Client: Which surface does this nanobody cover on its target, the bacterial energy transducer TonB?

Target: MRPPVQATVPAPPAPVPAAPAPAAVPMPQAPDPALEASYRDRIRQAVDAHKHYPRMARRLGVEGRVVLAFTLRADGRLAGVRVAESSGSELLDEAALQAVRDAAPFPPFPEGVGRERWDFTLPLYFALDS

Starting nanobody: QVQLVESGGGLVQAGGSLRLSCAASGATSSLNNMTWFRQAPGKEREFVAAVDLKIGITTYLPSVKGRFTISRDNAKNTVYLQMSSLKPEDTAVYYCGGAVPDPRDPDKQKRYWGQGTQVTVSS

Modelled complex:
């Protein structure tokens, strides 16, 4: 008689060591406010650099504030611009619109913003004070 | 320098009329333009009307265009604002401004202000 072959049930495999809990890289729940503030400042500076006081508004002593609303794409292209709050002068309002159009295209959105489009509200001042 | 004195404000019913005056004195030959602004309580000052004193071109706040007329009397150094079809939303202190060129920077102006005149439009 051949000795019986003992069948041993292999022990269950040892549990795979759990990977250490990842240090959660925080997924931004919202865009970084400092990054967005920096980009907004770049946009403000670009628009202000293209602002031109209309000759007839200067001649007439017309001053005011225009609030613009406009949309940028992630590549910095202007998708649209309008007057959100009029200065009370069509001369100043049109000059403000033109400043945004002339400043386009803007810089692309910085990495980490995670937007495809971004809506801006920007006040523009026209003052003649010395 | 230039001094500006407004007059002609008062209480008027809606649909009524007023004429504001702004008398300029002092170095008035230096004035390039005269303006009317208004300020309602708790609101920013708002442009109303202007006249260029060299060639007489005018401009208006769109909401008053056709109701208000700015005019001048060069002999008296006075600018007028004729206000017609007055509405309660025209209630404000009306300020006259007059601007001279800044001798150091032709793109800037020094503006002189009057003390203001109250206009009140009742419904």

Consultant: It covers the target's helical Met56, Arg58, Arg59 and Leu60, the following stretch from Gly61 to Arg65, and the tail from Leu128 to Ser130. Numbering is sequential along each chain, with no antibody scheme. All structures and changes in binding here are predictions, not measurements.

Client: Binder Asp52 forms a salt bridge with target Arg59, and Asp102 hydrogen-bonds to target Ser130. What about Asp52 to Ala with Asp102 to Thr?

Consultant: The modelled interaction gets stronger, making this variant the current lead. Both polar contacts go, but Ala52 rests against target Leu60. A small nonpolar group may suit that leucine, though neither replacement is isolated.

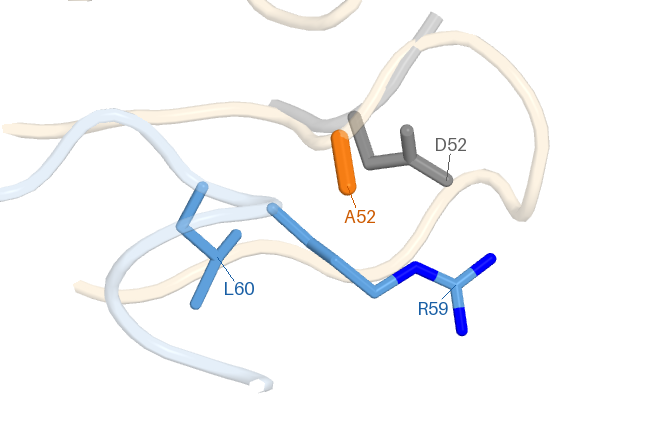
Asp52 to Ala is shown near target Arg59 and Leu60, with the old side chain gray, the new orange and target residues blue. In every panel, a dashed line is a polar contact in that particular model; the description keeps to bonds found in a majority of the models.

Client: And Ile57 to Trp with Lys110 to Tyr? The originals touch target Met56 and Ser130, respectively.

Consultant: That is predicted to be very harmful. No reliable binding arrangement emerges, perhaps because the rings are too bulky.

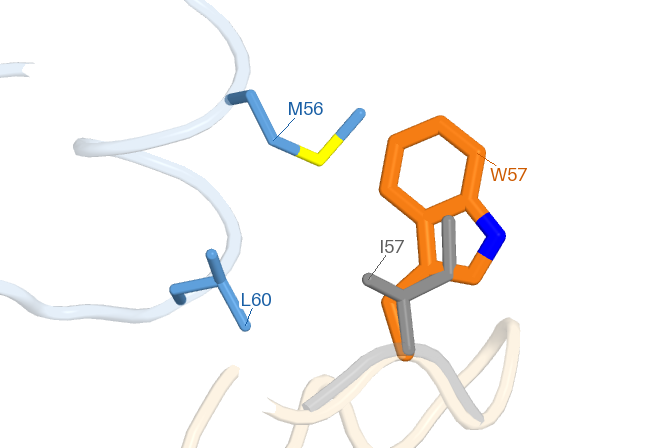
Ile57 to Trp is overlaid on the earlier pose near target Met56 and Leu60.

Client: What of Thr35 to Leu, beside target Gly61, with Lys110 to Arg, beside target Ser130?

Consultant: The pair is computed to be unfavorable. The binder docks differently, with Leu35 against target Glu63 and Arg110 lacking a lasting contact. Leucine may not fit threonine's space.

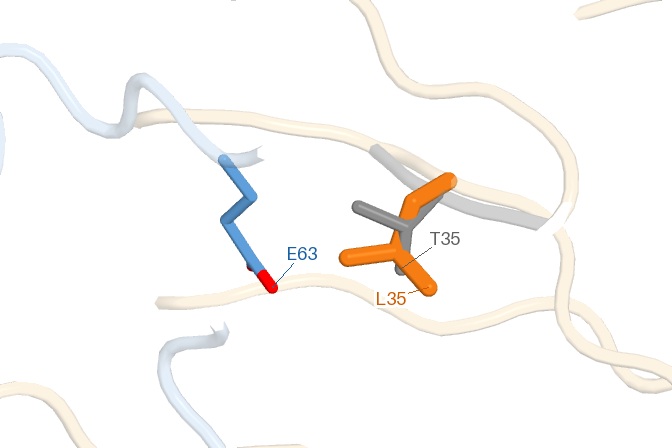
Thr35 to Leu appears near target Glu63, with the old binder overlaid on the new pose.

Client: How about Val51 to Arg and Ala99 to Thr? The originals only graze target Leu60 and Leu128.

Consultant: Together they are predicted to be helpful, and both join the current lead. Their own contacts stay marginal, so the effect may be indirect. Binder Thr35 gains a hydrogen bond to target Leu60's backbone, and binder Phe37 and Arg111 meet target Glu63 and Asp129.

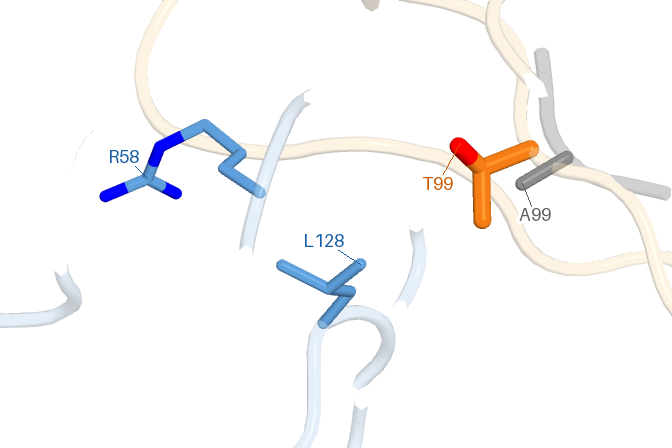
Ala99 to Thr is shown with target Arg58 and Leu128.

Client: Binder Asn32 brushes target Arg59, and Ile57 leans on target Met56. What follows from Asn32 to Ile and Ile57 to Val?

Consultant: A weaker binder is expected. The shorter valine loses target Met56, and binder Ala52 leaves target Leu60, apparently outweighing new contacts elsewhere.

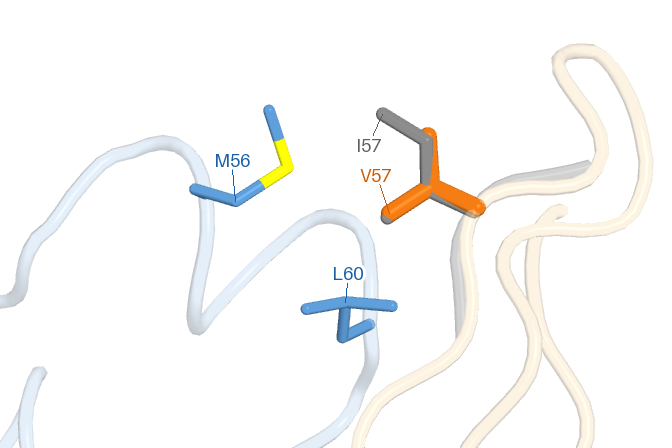
Ile57 to Val is shown with target Met56 and Leu60.

Client: And Thr99 to Tyr with Arg111 to Lys? The threonine grazes target Leu128, while the arginine engages the target's Gly61 backbone, Glu63 and Asp129.

Consultant: The modelled interaction gets much weaker, although Tyr99 adds a hydrogen bond to target Glu63. Lys111 keeps the salt bridge to that glutamate but loses the backbone bond, suggesting that charge alone cannot replace arginine's branched tip.

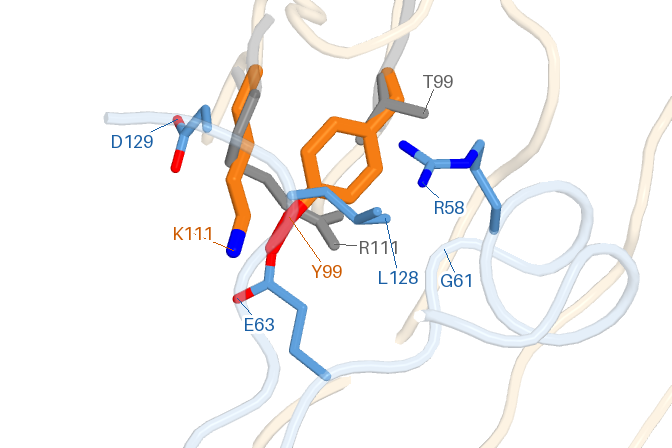
Thr99 to Tyr and Arg111 to Lys appear among target Gly61, Glu63, Leu128 and Asp129.

Client: Binder Asn33 hydrogen-bonds to the backbone of target Arg58 and Arg59, and Ala50 touches target Leu60. What about Asn33 to Phe and Ala50 to Phe?

Consultant: This is computed to be highly unfavorable, with no dependable placement. Phenylalanine's side chain cannot make those bonds, and two rings probably crowd the site.

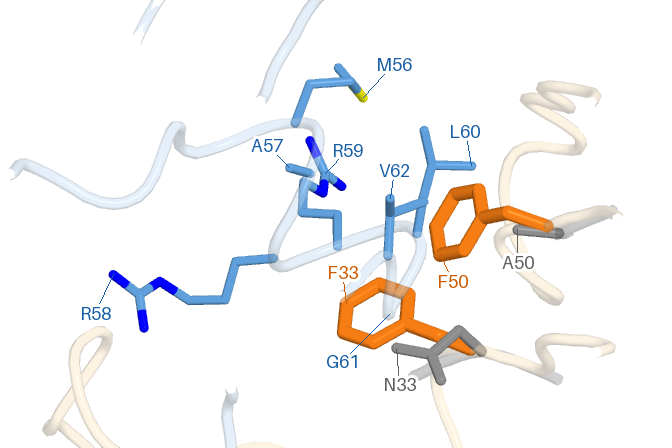
Asn33 to Phe and Ala50 to Phe are overlaid on the earlier pose along target Met56 to Val62.

Client: What of Thr99 to Ile, near target Leu128, with Asp107 to Val, whose backbone currently bonds to target Arg58?

Consultant: The variant is expected to be a far weaker binder. Its position is too uncertain for contacts to explain why.

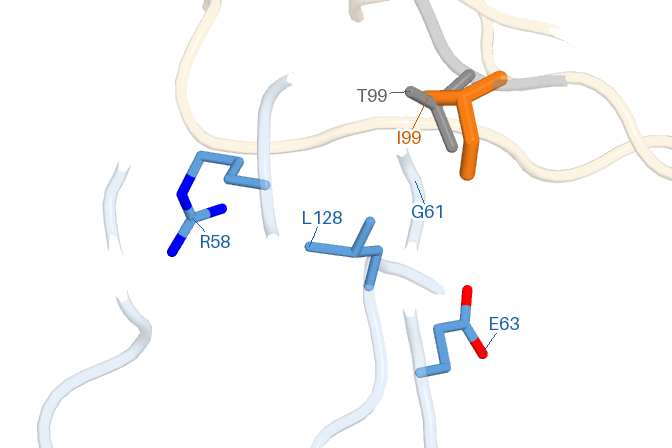
Thr99 to Ile is shown with target Arg58, Gly61, Glu63 and Leu128.

Client: And Ala52 to Asp with Thr99 to Val, where the binder now touches target Leu60 and skims Leu128?

Consultant: They are predicted to be very harmful. Asp52 trades target Leu60 for Arg59 without regaining its salt bridge, and binder Asn33 loses some packing. Val99 hardly touches anything. Either the added charge or the lost hydroxyl could be responsible.

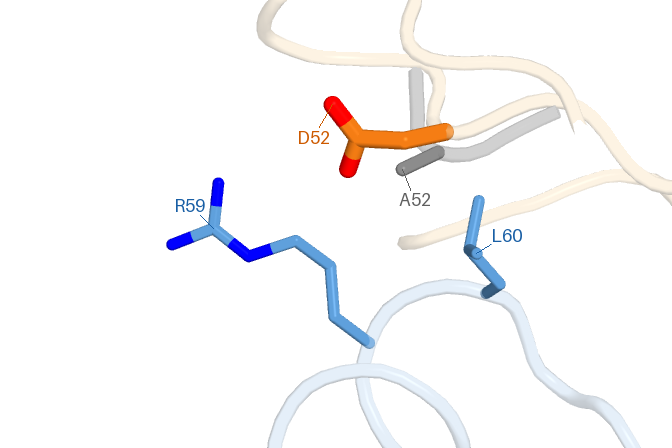
Ala52 to Asp is shown with target Arg59 and Leu60.

Client: How do Asn33 to Ile and Ala52 to Tyr fare? Both originals touch target Leu60, and the asparagine makes those backbone bonds.

Consultant: Modelled binding is far weaker, and no trustworthy complex forms. Lost hydrogen bonding and added bulk are plausible causes.

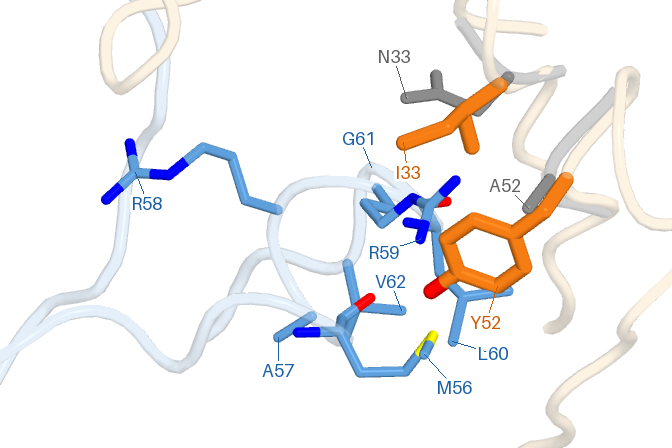
Asn33 to Ile and Ala52 to Tyr are overlaid on the earlier pose along target Met56 to Val62.

Client: Binder Ile55 lies against target Met56 and Arg59, and binder Thr59 against target Leu60. What about Ile55 to Asp and Thr59 to Ser?

Consultant: They are predicted to be harmless, with no real gain, so the current lead stays. Asp55 forms a salt bridge with target Arg59, which may offset the reduced packing.

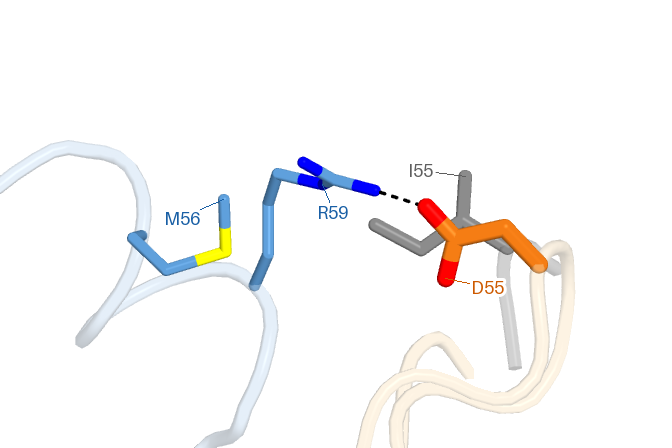
Ile55 to Asp is shown with target Met56 and Arg59.

Client: And Ala50 to Val with Gln109 to Tyr? The alanine touches target Leu60, and the glutamine bonds to target Arg58's backbone.

Consultant: A much weaker binder is expected. Tyr109 keeps the contact but loses the bond, and the binder slides, putting Val50 against target Gly61 and Val62. Two more bonds to the target backbone break, possibly because valine needs more room.

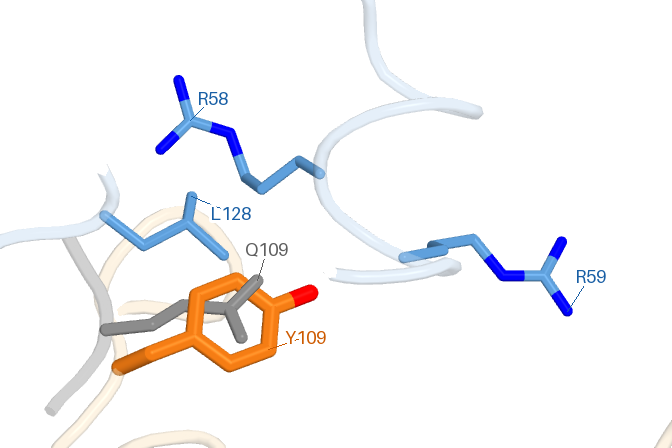
Gln109 to Tyr is shown with target Arg58, Arg59 and Leu128.

Client: What of Asp107 to Tyr and Arg111 to Thr? The aspartate's backbone holds target Arg58, and the arginine holds target Gly61 and Glu63.

Consultant: That combination is computed to be strongly unfavorable, leaving the docking unresolved. Threonine is short and uncharged, so it probably cannot do arginine's work.

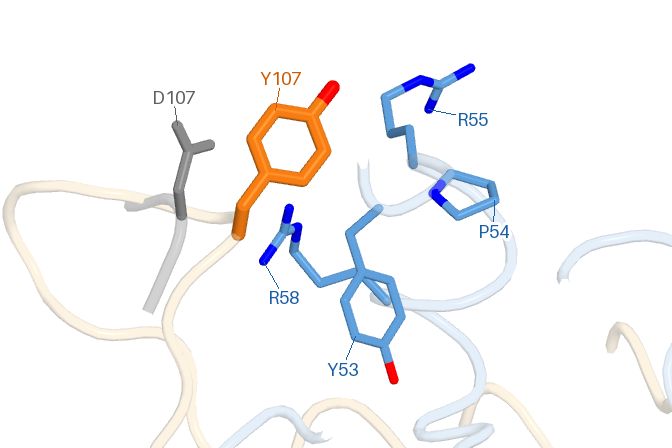
Asp107 to Tyr is overlaid on the earlier pose near target Arg55 and Arg58.

Client: How about Ala50 to Ser, against target Leu60, with Thr99 to Ile, at the edge of target Leu128?

Consultant: The modelled interaction becomes far weaker. The binder adopts another orientation, with Ser50 bonding to target Glu63 and Ile99 touching target Leu128. Even a hydroxyl may be too much at position 50, though Ile99 could also be the cause.

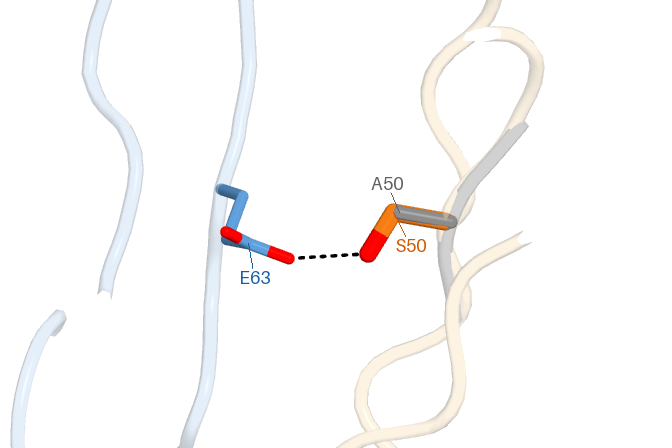
Ala50 to Ser appears near target Glu63, with the old binder overlaid on the new pose.

Client: And Thr35 to Val with Ala52 to Ile? The threonine bonds to target Leu60's backbone, and the alanine nestles against that residue.

Consultant: The pair is predicted to be harmful. Ile52 reaches target Arg59 and Leu60, while Val35 touches target Gly61 but lacks the bonding hydroxyl. The new packing seemingly fails to compensate.

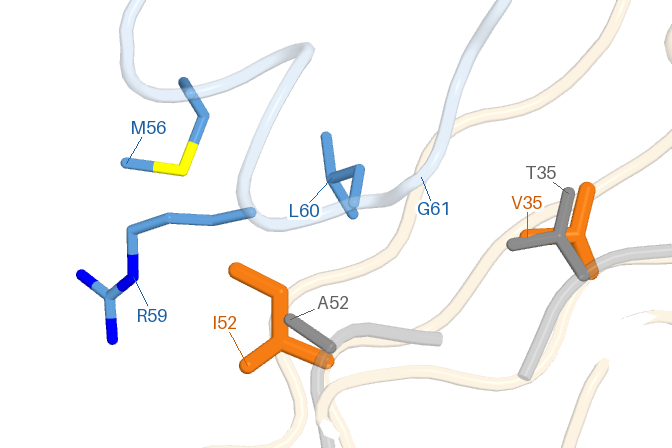
Thr35 to Val and Ala52 to Ile appear with target Arg59, Leu60 and Gly61.

Client: Binder Thr102 has no lasting contact, and Gln109 bonds to target Arg58's backbone. What about Thr102 to Asp and Gln109 to Glu?

Consultant: This variant is expected to be a stronger binder and becomes the current lead. Glu109 forms a salt bridge with target Arg58, touches target Leu128 and bonds through its backbone to target Ser130. Asp102 finds no steady partner, so the new charge pair is the likelier explanation, though it is not isolated.

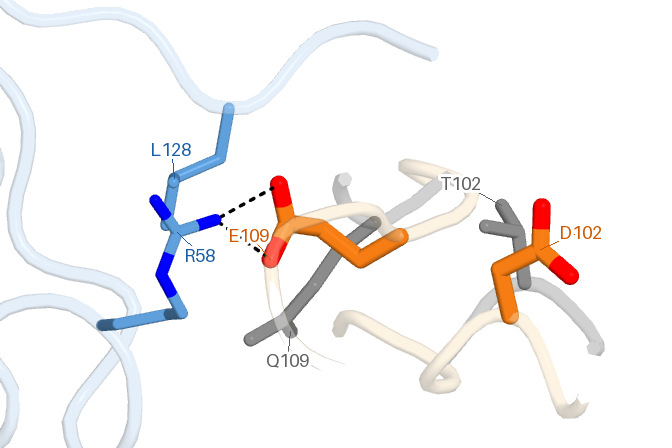
Gln109 to Glu and Thr102 to Asp appear with target Arg58 and Leu128.

Client: And Pro106 to Gly with Arg111 to Asp? The proline skims target Arg58, and the arginine still holds target Gly61 and Glu63.

Consultant: They are computed to be very unfavorable, with no credible docking. Aspartate probably repels target Glu63, and glycine may loosen the binder's loop.

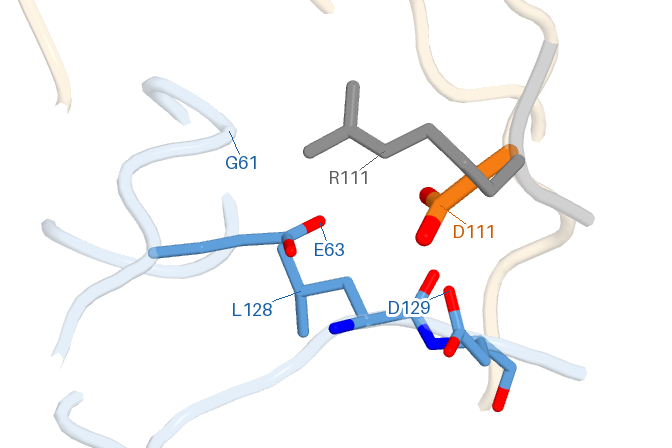
Arg111 to Asp is overlaid on the earlier pose near target Gly61, Glu63 and Asp129.

Client: What of Ala50 to Thr with Thr58 to Leu? The alanine presses on target Leu60, which binder Thr58 only brushes.

Consultant: The modelled interaction gets much weaker. Thr50 bonds to target Leu60's backbone and Leu58 makes no steady contact, while the binder shifts and its Asn33 and Thr35 each lose a hydrogen bond. Crowding at position 50 again seems likely.

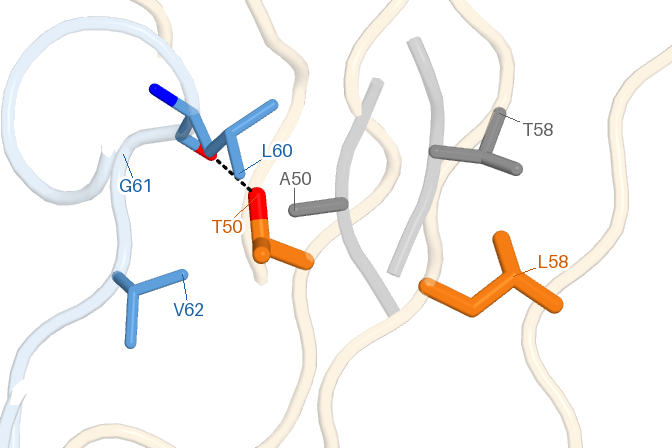
Ala50 to Thr and Thr58 to Leu appear with target Leu60, Gly61 and Val62.

Client: Which design comes out best?

Consultant: The current lead, carrying Val51 to Arg, Asp52 to Ala, Ala99 to Thr and Gln109 to Glu, with Asp102 restored. Its interface is confidently modelled, and it is predicted to bind far more strongly than the start.

Final nanobody: QVQLVESGGGLVQAGGSLRLSCAASGATSSLNNMTWFRQAPGKEREFVAARALKIGITTYLPSVKGRFTISRDNAKNTVYLQMSSLKPEDTAVYYCGGTVPDPRDPDKEKRYWGQGTQVTVSS

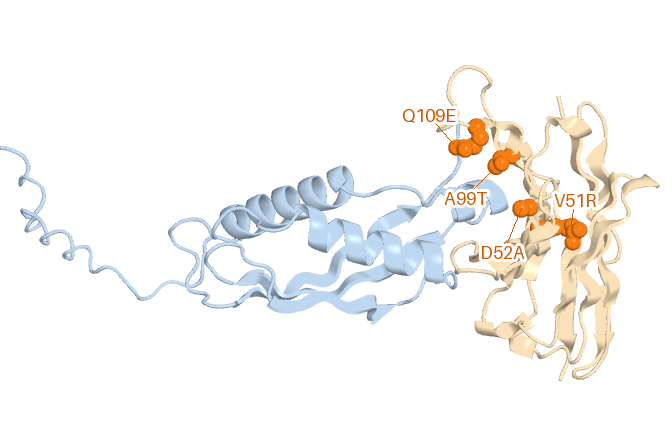
The final complex shows the target in pale blue, the binder in pale orange and side chains differing from the start as orange spheres.

Client: So what does this target want?

Consultant: The predictions favor small binder residues, Ala50 and Ala52, against target Leu60, with Ile57 covering target Met56. They favor polar Asn33 and Thr35 bonding to the target's backbone where its helix ends. They also favor complementary charges: binder Glu109 for target Arg58, binder Arg111 for target Glu63, and binder Glu44 for target Arg65.

Since replacements come in pairs, individual blame is uncertain. Still, the predictions argue against enlarging binder Ala50, making positions 33 or 35 nonpolar, replacing Arg111 even with lysine, or putting Val, Ile or Tyr at position 99.